# Side-chain replacements in a nanobody against mL53

## The starting design

The starting design is a 118-residue nanobody (VHH) modelled against the large ribosomal subunit protein mL53 from Ustilaginales.

Target sequence: MSLPASSLRQITSVHLSFAPLSSSQSARSLRLFLARLPARPPAAGMDLPEIKATTVSRDQDQCITVTYRNKQTLQFDEKAVRVGIADLVRKIEAPAKALKLKEEGL

Starting binder sequence: EVQLVESGGGLVQPGGSLTLSCAASGFTFSDSMMAWYRQAPGKKRELVAGIINVRVGYYMDSVKGRFTISRDNAKNSVYLQMNSLRAEDTAVYYCAAGDIDSDSFRYWGQGTLVTVSS

Predicted structure:
């Protein structure tokens, strides 16, 4: 289950910090989010966002930082990513969907 | 039956390089998270590097900038390029695999010995 192309077009970068040795829901959801990112562009002419993953030792230091086409940068801290993968995707997609609606004029 | 078979270990001088390989079989490799662990004498097994998809590897601080993890899903293989080797990198290196949906690495290879010595 990959992110839709329409959401990927609105995202310019994704930087994750996660605890790879942790069994926490936050660590699982961040790992699963990485797995949902496509290895190749899903449509012709589409660029993929820049992706960077780093490791942290403590669960509370986990986060994901997403930059959108309007240069808005949002950081989702450990509490925000302490959700299932479907909810994490929904949170990250919400600003992308809002940007798409603004570009379409209604 | 799941099998992970490491190769490429050996004796190398400080500052040298080695490439470790891990051949996998018996599971859907493209749906897996893969990692390299190491265990030095008298120490606990520790994570070295991991890779979830072909775009992104992650590394522990002690090896960042020196080691590179990669995977080839067509060959069911994962690799660890080790550069600028140091004496503290001496260990048995293990390939590990887990389901991307799981909390742990379930499958382990037998290990390959890397010795960094003058």
């Amino acid at each position: 289950m990959s992110l839709p192309a329409s959401s990927l077009r609105q995202i310019t970068s994704v930087h994750l910090s996660f605890a790879p040795l942790s069994s926490s829901q936050s660590a699982r959801s961040l790992r699963l989010f990485l797995a949902r990112l496509p290895a190749r562009p899903p449509a012709a002419g589409m660029d993929l966002p820049e992706i960077k993953a780093t490791t942290v030792s403590r669960d509370q230091d986990q986060c994901i930082t997403v930059t959108y086409r309007n240069k808005q940068t949002l950081q989702f801290d450990e509490k925000a990513v302490r959700v299932g993968i479907a909810d994490l995707v929904r949170k990250i997609e919400a600003p992308a969907k809002a940007l798409k609606l603004k570009e379409e004029g209604l | 039956e799941v099998q992970l078979v490491e190769s490429g270990g050996g004796l190398v001088q400080p500052g040298g390089s080695l490439t470790l390989s891990c051949a996998a079989s018996g599971f859907t490799f493209s749906d897996s998270m893969m990692a390299w662990y190491r265990q030095a004498p008298g120490k606990k097994r520790e994570l070295v590097a991991g890779i979830i998809n072909v775009r992104v590897g992650y590394y522990m601080d002690s090896v960042k900038g020196r080691f590179t993890i990669s995977r080839d899903n067509a060959k069911n293989s994962v690799y660890l390029q080790m550069n600028s080797l140091r004496a503290e990198d001496t260990a048995v290196y293990y390939c590990a695999a887990g389901d991307i949906d799981s909390d742990s690495f379930r499958y382990w290879g037998q290990g390959t010995l890397v010795t960094v010595s003058s």

All structures and binding effects described here are computed, not measured. Numbering runs sequentially along each chain rather than following an antibody scheme.

The binder's CDR2 spans a helix, loops and strands of the target. Its I52 and N53 meet the helix around target L34, R55 reaches the loops at target P38 and P49, and V56, Y58 and Y59 lie against the strands. CDR3 sits beside the same helix, where binder D103 forms salt bridges with target R28 and R31. Framework residues Y37 and L47 cover target L21.

Each candidate is made from the running best, initially this design, and compared with it.

## Candidate 1: D101E

In CDR3, D101 hydrogen-bonds through its backbone to target R28. Glutamate keeps the charge and adds one methylene. The D101E substitution is predicted to be about neutral for affinity, so the starting design stays.

E101 rests against target L32, but the hydrogen bond disappears and binder V56 loses touch with target A53. The gain and losses may cancel.

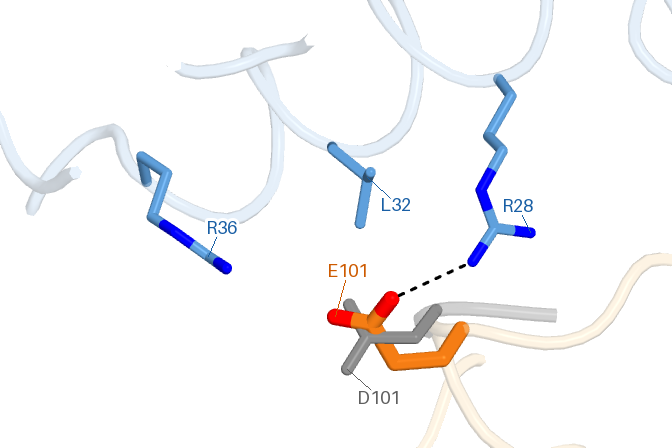
D101E beside target R28, L32 and R36, with the old side chain gray, the new one orange and target residues blue. The close-ups each come from a single predicted structure, whose polar contacts are dashed; only those that persist from model to model count as bonds in the text.

## Candidate 2: M33T + V56Y + I100T

M33 in CDR1 grazes target R31, V56 in CDR2 nestles among target L34, I51 and A53, and I100 in CDR3 touches target A35. Think of this trio as a large downgrade to predicted binding.

The candidate cannot be placed reliably on the target, so its contacts are unknown. Tyrosine may be too bulky for the valine's site, though the three effects cannot be separated.

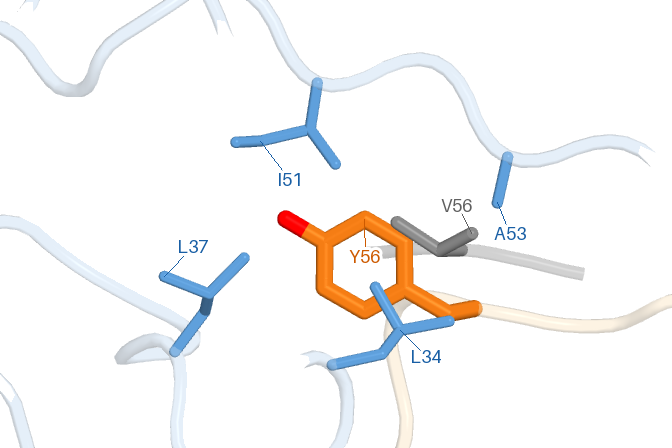
V56Y with target L34, L37, I51 and A53.

## Candidate 3: R55W

R55 in CDR2 hydrogen-bonds to the backbone of target P38 and P49 while lying along target A39, L48 and I51. According to the prediction, R55W makes the binder far worse at holding the target.

No dependable binding arrangement emerges. A rigid indole probably cannot reproduce arginine's flexible reach or bridge separate backbone carbonyls.

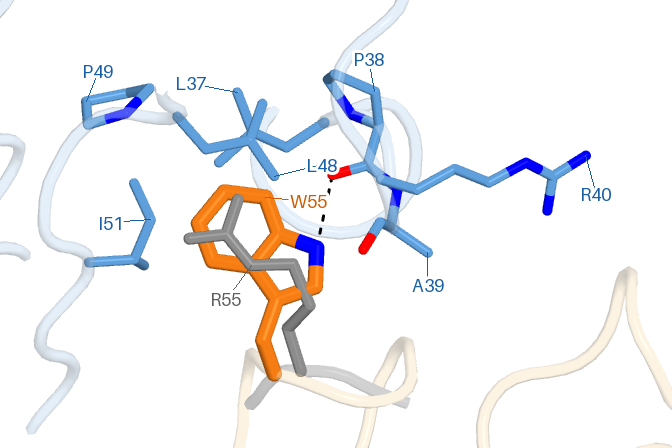
R55W with target L37, P38, A39, R40, L48, P49 and I51.

## Candidate 4: I100V

I100 in CDR3 leans on target A35 in the helix, and valine is one carbon smaller. The I100V change seems to help predicted binding, and this candidate becomes the running best.

V100 contacts target R31, L32 and A35, and its backbone hydrogen-bonds to that arginine. Binder V56 also gains contact with target K52. The smaller side chain may let CDR3 settle closer to the helix.

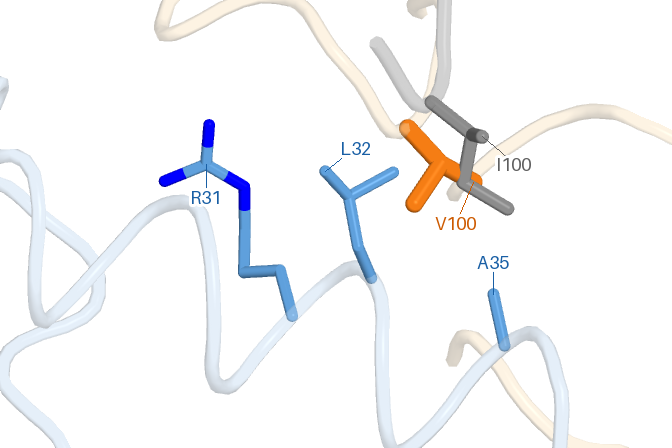
I100V with target R31, L32 and A35.

## Candidate 5: D101E

With V100 beside it, D101 only brushes target R28, R31 and L32. In this setting, the D101E substitution reduces predicted affinity and is not kept.

E101 gains a backbone hydrogen bond to target R28, contact with target L32 and a salt bridge to target R36. However, binder V56 and Y58 lose target K52 and A53, respectively. Local gains may come at the expense of how CDR2 sits on the strands.

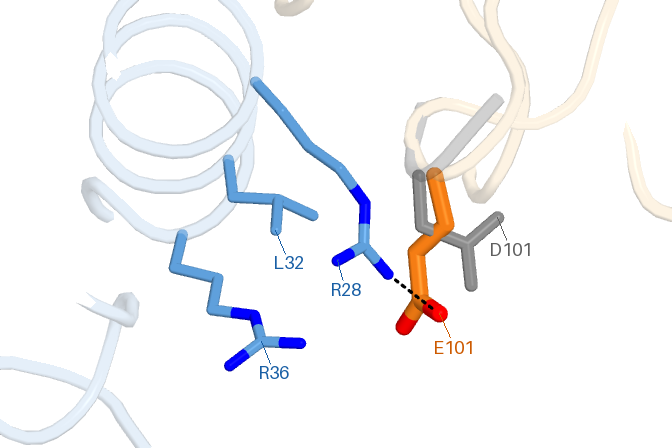
D101E with target R28, L32 and R36.

## Candidate 6: R55A

R55 links the backbones of target P38 and P49, and alanine cuts its side chain to a methyl group. Think of R55A as a downgrade to modelled binding.

A55 has no stable contact with the target. Since alanine adds no bulk, the loss suggests that arginine's hydrogen bonds and packing are useful in themselves.

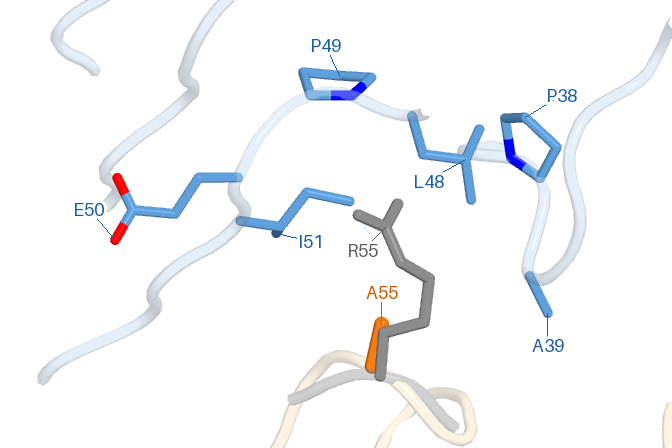
R55A with target P38, A39 and L48 through I51.

## Candidate 7: I52D + N53R + G57R

All three positions lie in CDR2. I52 covers target R31, L34 and A35, N53 hydrogen-bonds to the backbone of target L34 and L37, and G57 scarcely reaches target A53. According to the prediction, these replacements leave the binder far worse at holding the target.

Its placement becomes uncertain. Burying aspartate against a largely nonpolar patch could be costly, as could fitting in two long arginines.

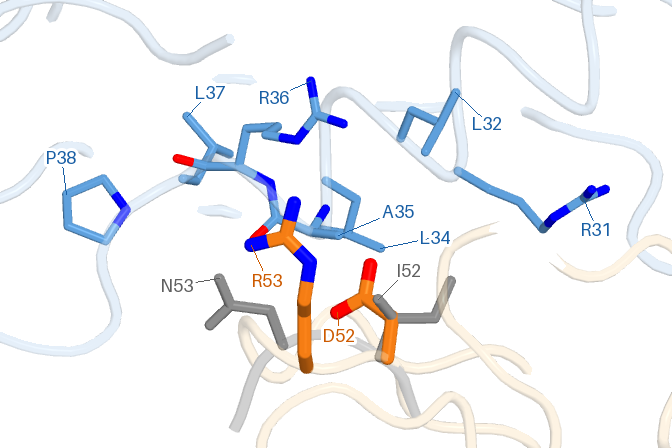
I52D + N53R laid onto the earlier design's pose, with target R31, L32 and L34 through P38.

## Candidate 8: M33E + D99P + D101E

M33 in CDR1 lightly touches target R31. In CDR3, D99 has no lasting target contact, and D101 skims target R28, R31 and L32. The combined change seems to help predicted binding greatly, and all three replacements join V100 in the running best.

E33 forms a salt bridge with target R31, and E101 lies against target R28 and L32. Binder D103 gains target L21 and S22, while binder Y58 loses target A53. P99 makes no stable contact but may stiffen CDR3 in a suitable shape. The new charge pair is a plausible contributor, but the credit belongs to the set, especially as D101E alone brings no predicted gain.

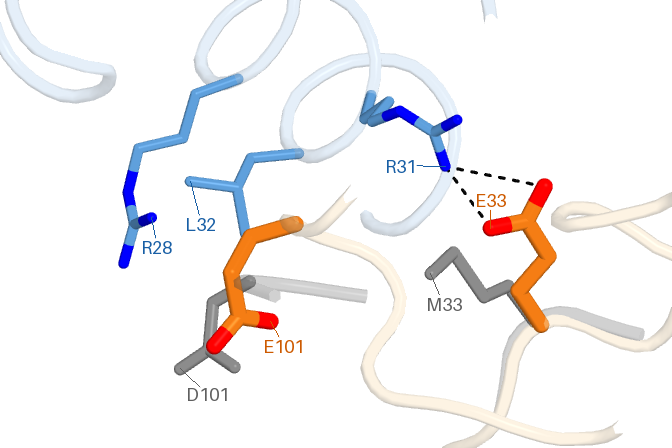
M33E + D101E with target R28, R31 and L32.

## Candidate 9: R55S + Y58F + V100T

R55 bonds to the target's loop backbone, Y58 lies over target F18, P20 and T55, and V100 meets target R31 and A35. Together, these substitutions sharply reduce predicted affinity.

No convincing complex forms in the model. Serine's short reach fits the earlier loss with R55A, but removing the tyrosine hydroxyl or making binder position 100 polar may also matter.

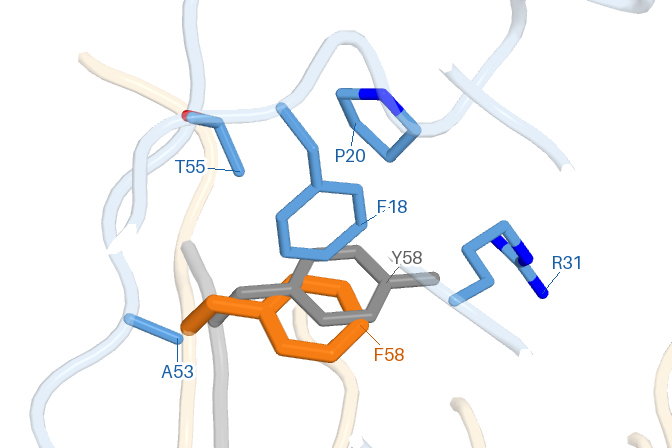
Y58F with target F18, P20, R31, A53 and T55.

## Candidate 10: I52M + V54W + R55L

In CDR2, I52 sits on the target helix, V54 touches target A39, and R55 spans the neighbouring target loops. Think of this combination as a major downgrade to computed binding.

The model finds no trustworthy placement. Leucine cannot make arginine's side-chain hydrogen bonds, and tryptophan may crowd the loop, but neither explanation is tested alone.

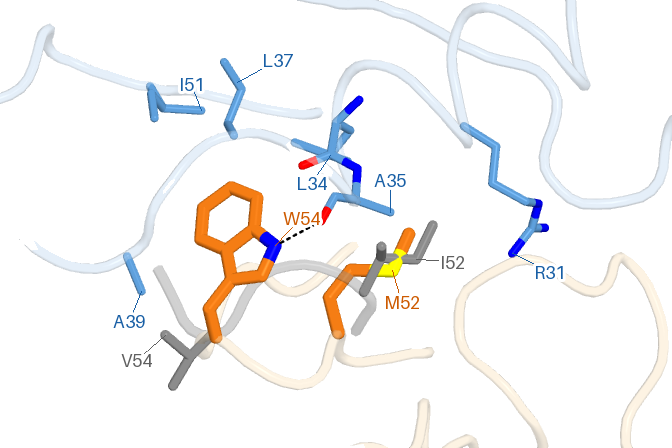
I52M + V54W with target R31, L34, A35, L37, A39 and I51.

## Candidate 11: S102H

S102 in CDR3 hydrogen-bonds through its backbone to target R31. According to the prediction, S102H makes the binder much worse at holding the target.

H102 loses that bond and only grazes target S23. Binder D103 gains hydrogen bonds to target S23, and binder V100 gains packing against target R31. In CDR2, however, I52, N53 and V56 lose packing against target R31, L34 and K52, respectively. The larger ring probably shifts the binder, illustrating how a backbone contact can depend on its side chain.

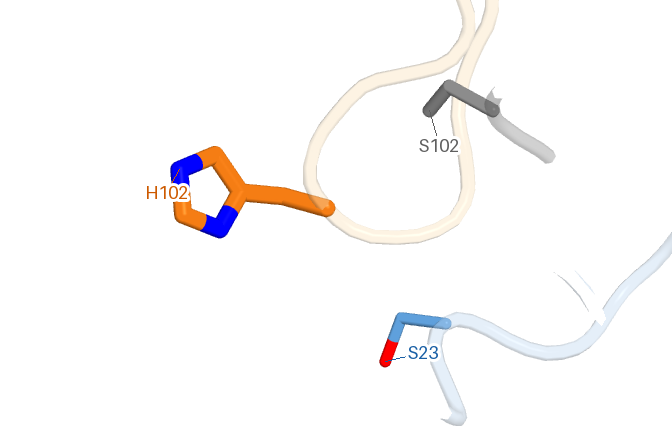
S102H near target S23, with the old binder laid onto the new pose.

## Candidate 12: I52L + S102F + D103T

I52 contacts target R31, L34 and A35, S102 bonds to target R31, and D103 lies along target L21, S22 and S23. These substitutions are expected to reduce affinity greatly.

F102 keeps the backbone bond, so bulk here does not always break it. But L52 loses target R31, T103 loses target S23, and binder N53 and V56 shed some packing. This thinner interface may explain the result without singling out one replacement.

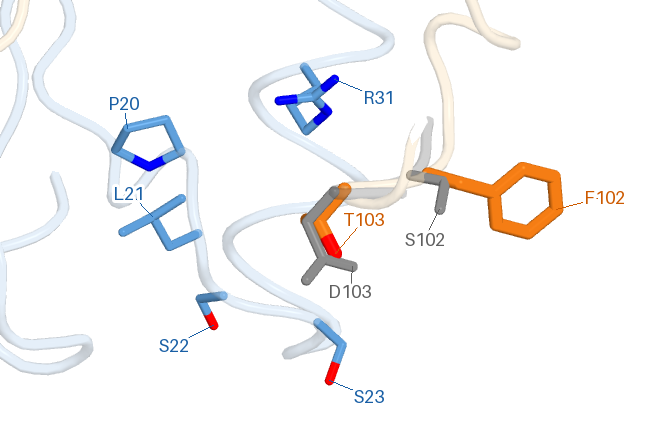
S102F + D103T with target P20 through S23 and R31.

## Candidate 13: R55Q

R55 bonds to the backbone of target P38 and P49. Glutamine can also donate hydrogen bonds, but is shorter and uncharged. Think of R55Q as a downgrade to predicted binding.

Q55 retains the bond to target P38 and contact with target A39, but no longer reaches target L48, P49 or I51. Spanning the site appears to need arginine's length as well as its donors.

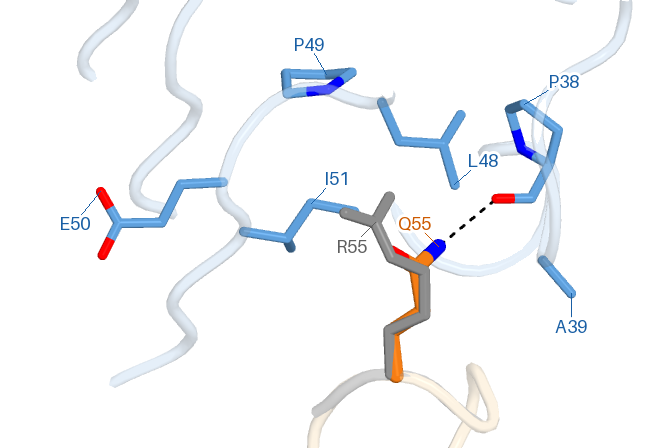
R55Q with target P38, A39 and L48 through I51.

## Candidate 14: N53R

N53 in CDR2 rests against target L34 and hydrogen-bonds to the backbone of target L34 and L37. According to the prediction, N53R leaves the binder far less able to hold the target.

No reliable bound position is found. Asparagine's compact amide likely suits the exposed backbone at the helix end, where arginine would overshoot.

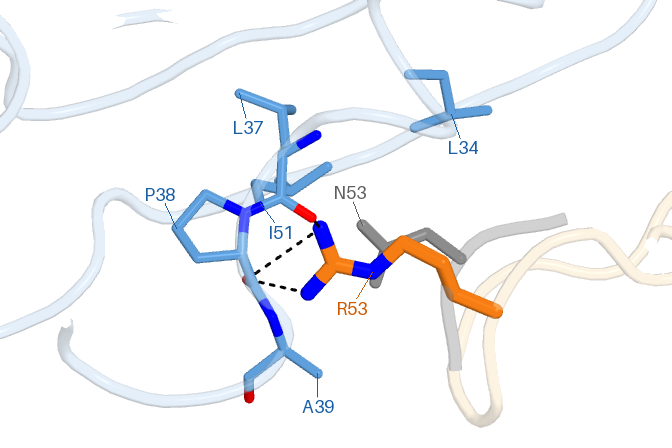
N53R with target L34, L37, P38, A39 and I51.

## Candidate 15: Y58A

Y58 in CDR2 spreads its ring across target F18, P20 and T55. The Y58A change seems to hurt badly in the prediction.

The binder's position is again uncertain. Aromatic rings pack well against phenylalanine and proline, and a methyl group probably leaves this patch uncovered.

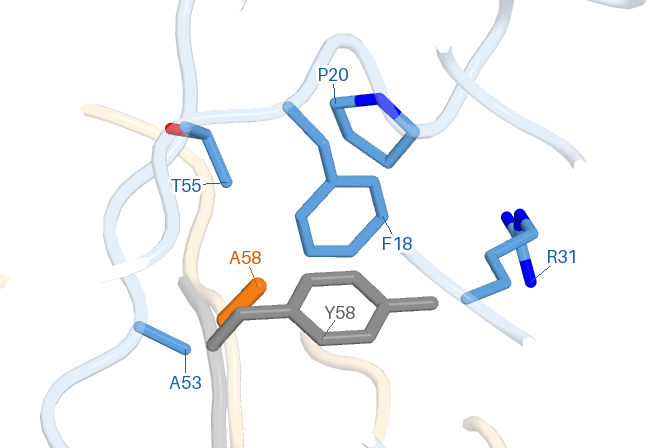
Y58A laid onto the earlier design's pose, with target F18, P20, R31, A53 and T55.

## Candidate 16: V54A + V100I + E101D

V54 touches target A39, V100 meets target R31 and A35, and E101 rests on target R28 and L32. This change, which restores two starting residues, seems to do little to predicted binding, and the running best stands.

A54 loses its contact. I100 touches target R31, L32 and A35 without the backbone bond, while D101 keeps glutamate's partners and adds a salt bridge to target R28. These effects may offset one another, or the positions may be tolerant once binder E33 and P99 are present.

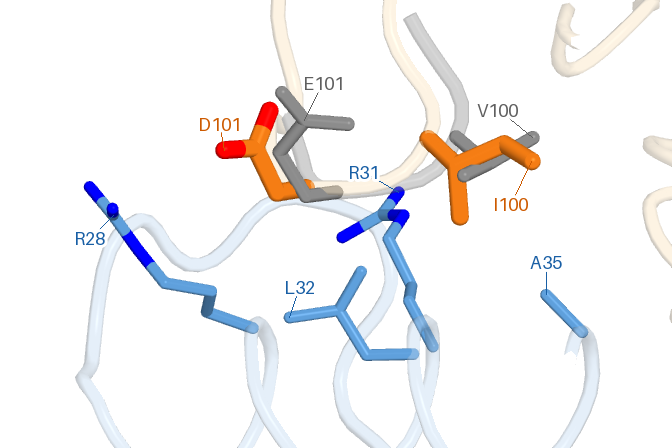
V100I + E101D with target R28, R31, L32 and A35.

## Candidate 17: I52L + V100I + E101D

V100 and E101 sit along the target helix, as does I52, against target R31, L34 and A35. This set of substitutions strongly reduces predicted affinity.

No credible placement emerges. Because the previous candidate tolerates V100I + E101D, suspicion falls on I52L, although V54A also differs between them. Isoleucine's branching close to the backbone may provide a fit that leucine cannot.

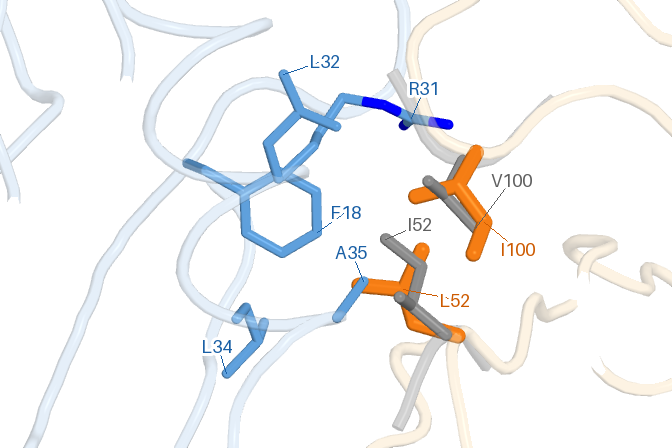
I52L + V100I with target F18, R31, L32, L34 and A35.

## The final design: M33E + D99P + I100V + D101E

Candidate 8 is the best overall. It is predicted to bind far better than the starting design, and its interface is modelled with confidence.

Final binder sequence: EVQLVESGGGLVQPGGSLTLSCAASGFTFSDSEMAWYRQAPGKKRELVAGIINVRVGYYMDSVKGRFTISRDNAKNSVYLQMNSLRAEDTAVYYCAAGPVESDSFRYWGQGTLVTVSS

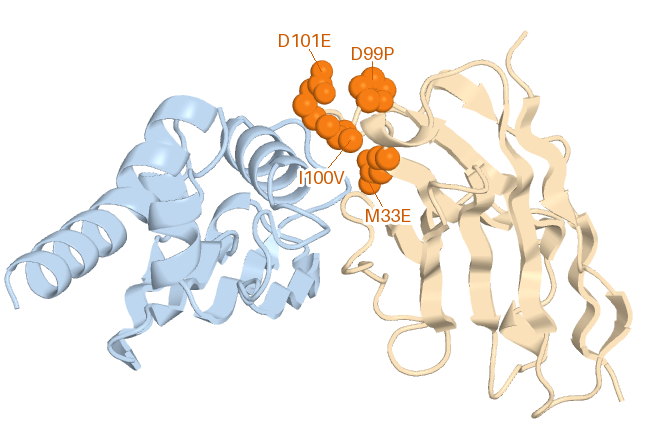
The final complex, with the target pale blue, the binder pale orange and the side chains that differ from the start as orange spheres.

## What this target wants from a binder

The predictions favor preserving the core of CDR2: isoleucine at binder position 52 against the helix, a compact asparagine at 53 for the helix-end backbone, arginine at 55 to bridge the loops, and tyrosine's ring at 58 over target F18 and P20. The evidence for binder I52, and for a small hydrophobic V56, comes only from combined replacements.

Around target R28, R31 and L32, they favor an acidic binder E33 together with P99, a branched hydrophobic residue at 100, an acidic one at 101 and a small serine at 102. Valine with glutamate at 100 and 101 fares about as well as isoleucine with aspartate, at least when the latter pair accompanies V54A.

The predictions argue against shortening binder R55 or making it aromatic, removing the ring at 58, and adding bulk at 53 or 102. They also caution against gaining CDR3 contacts while loosening those of CDR2.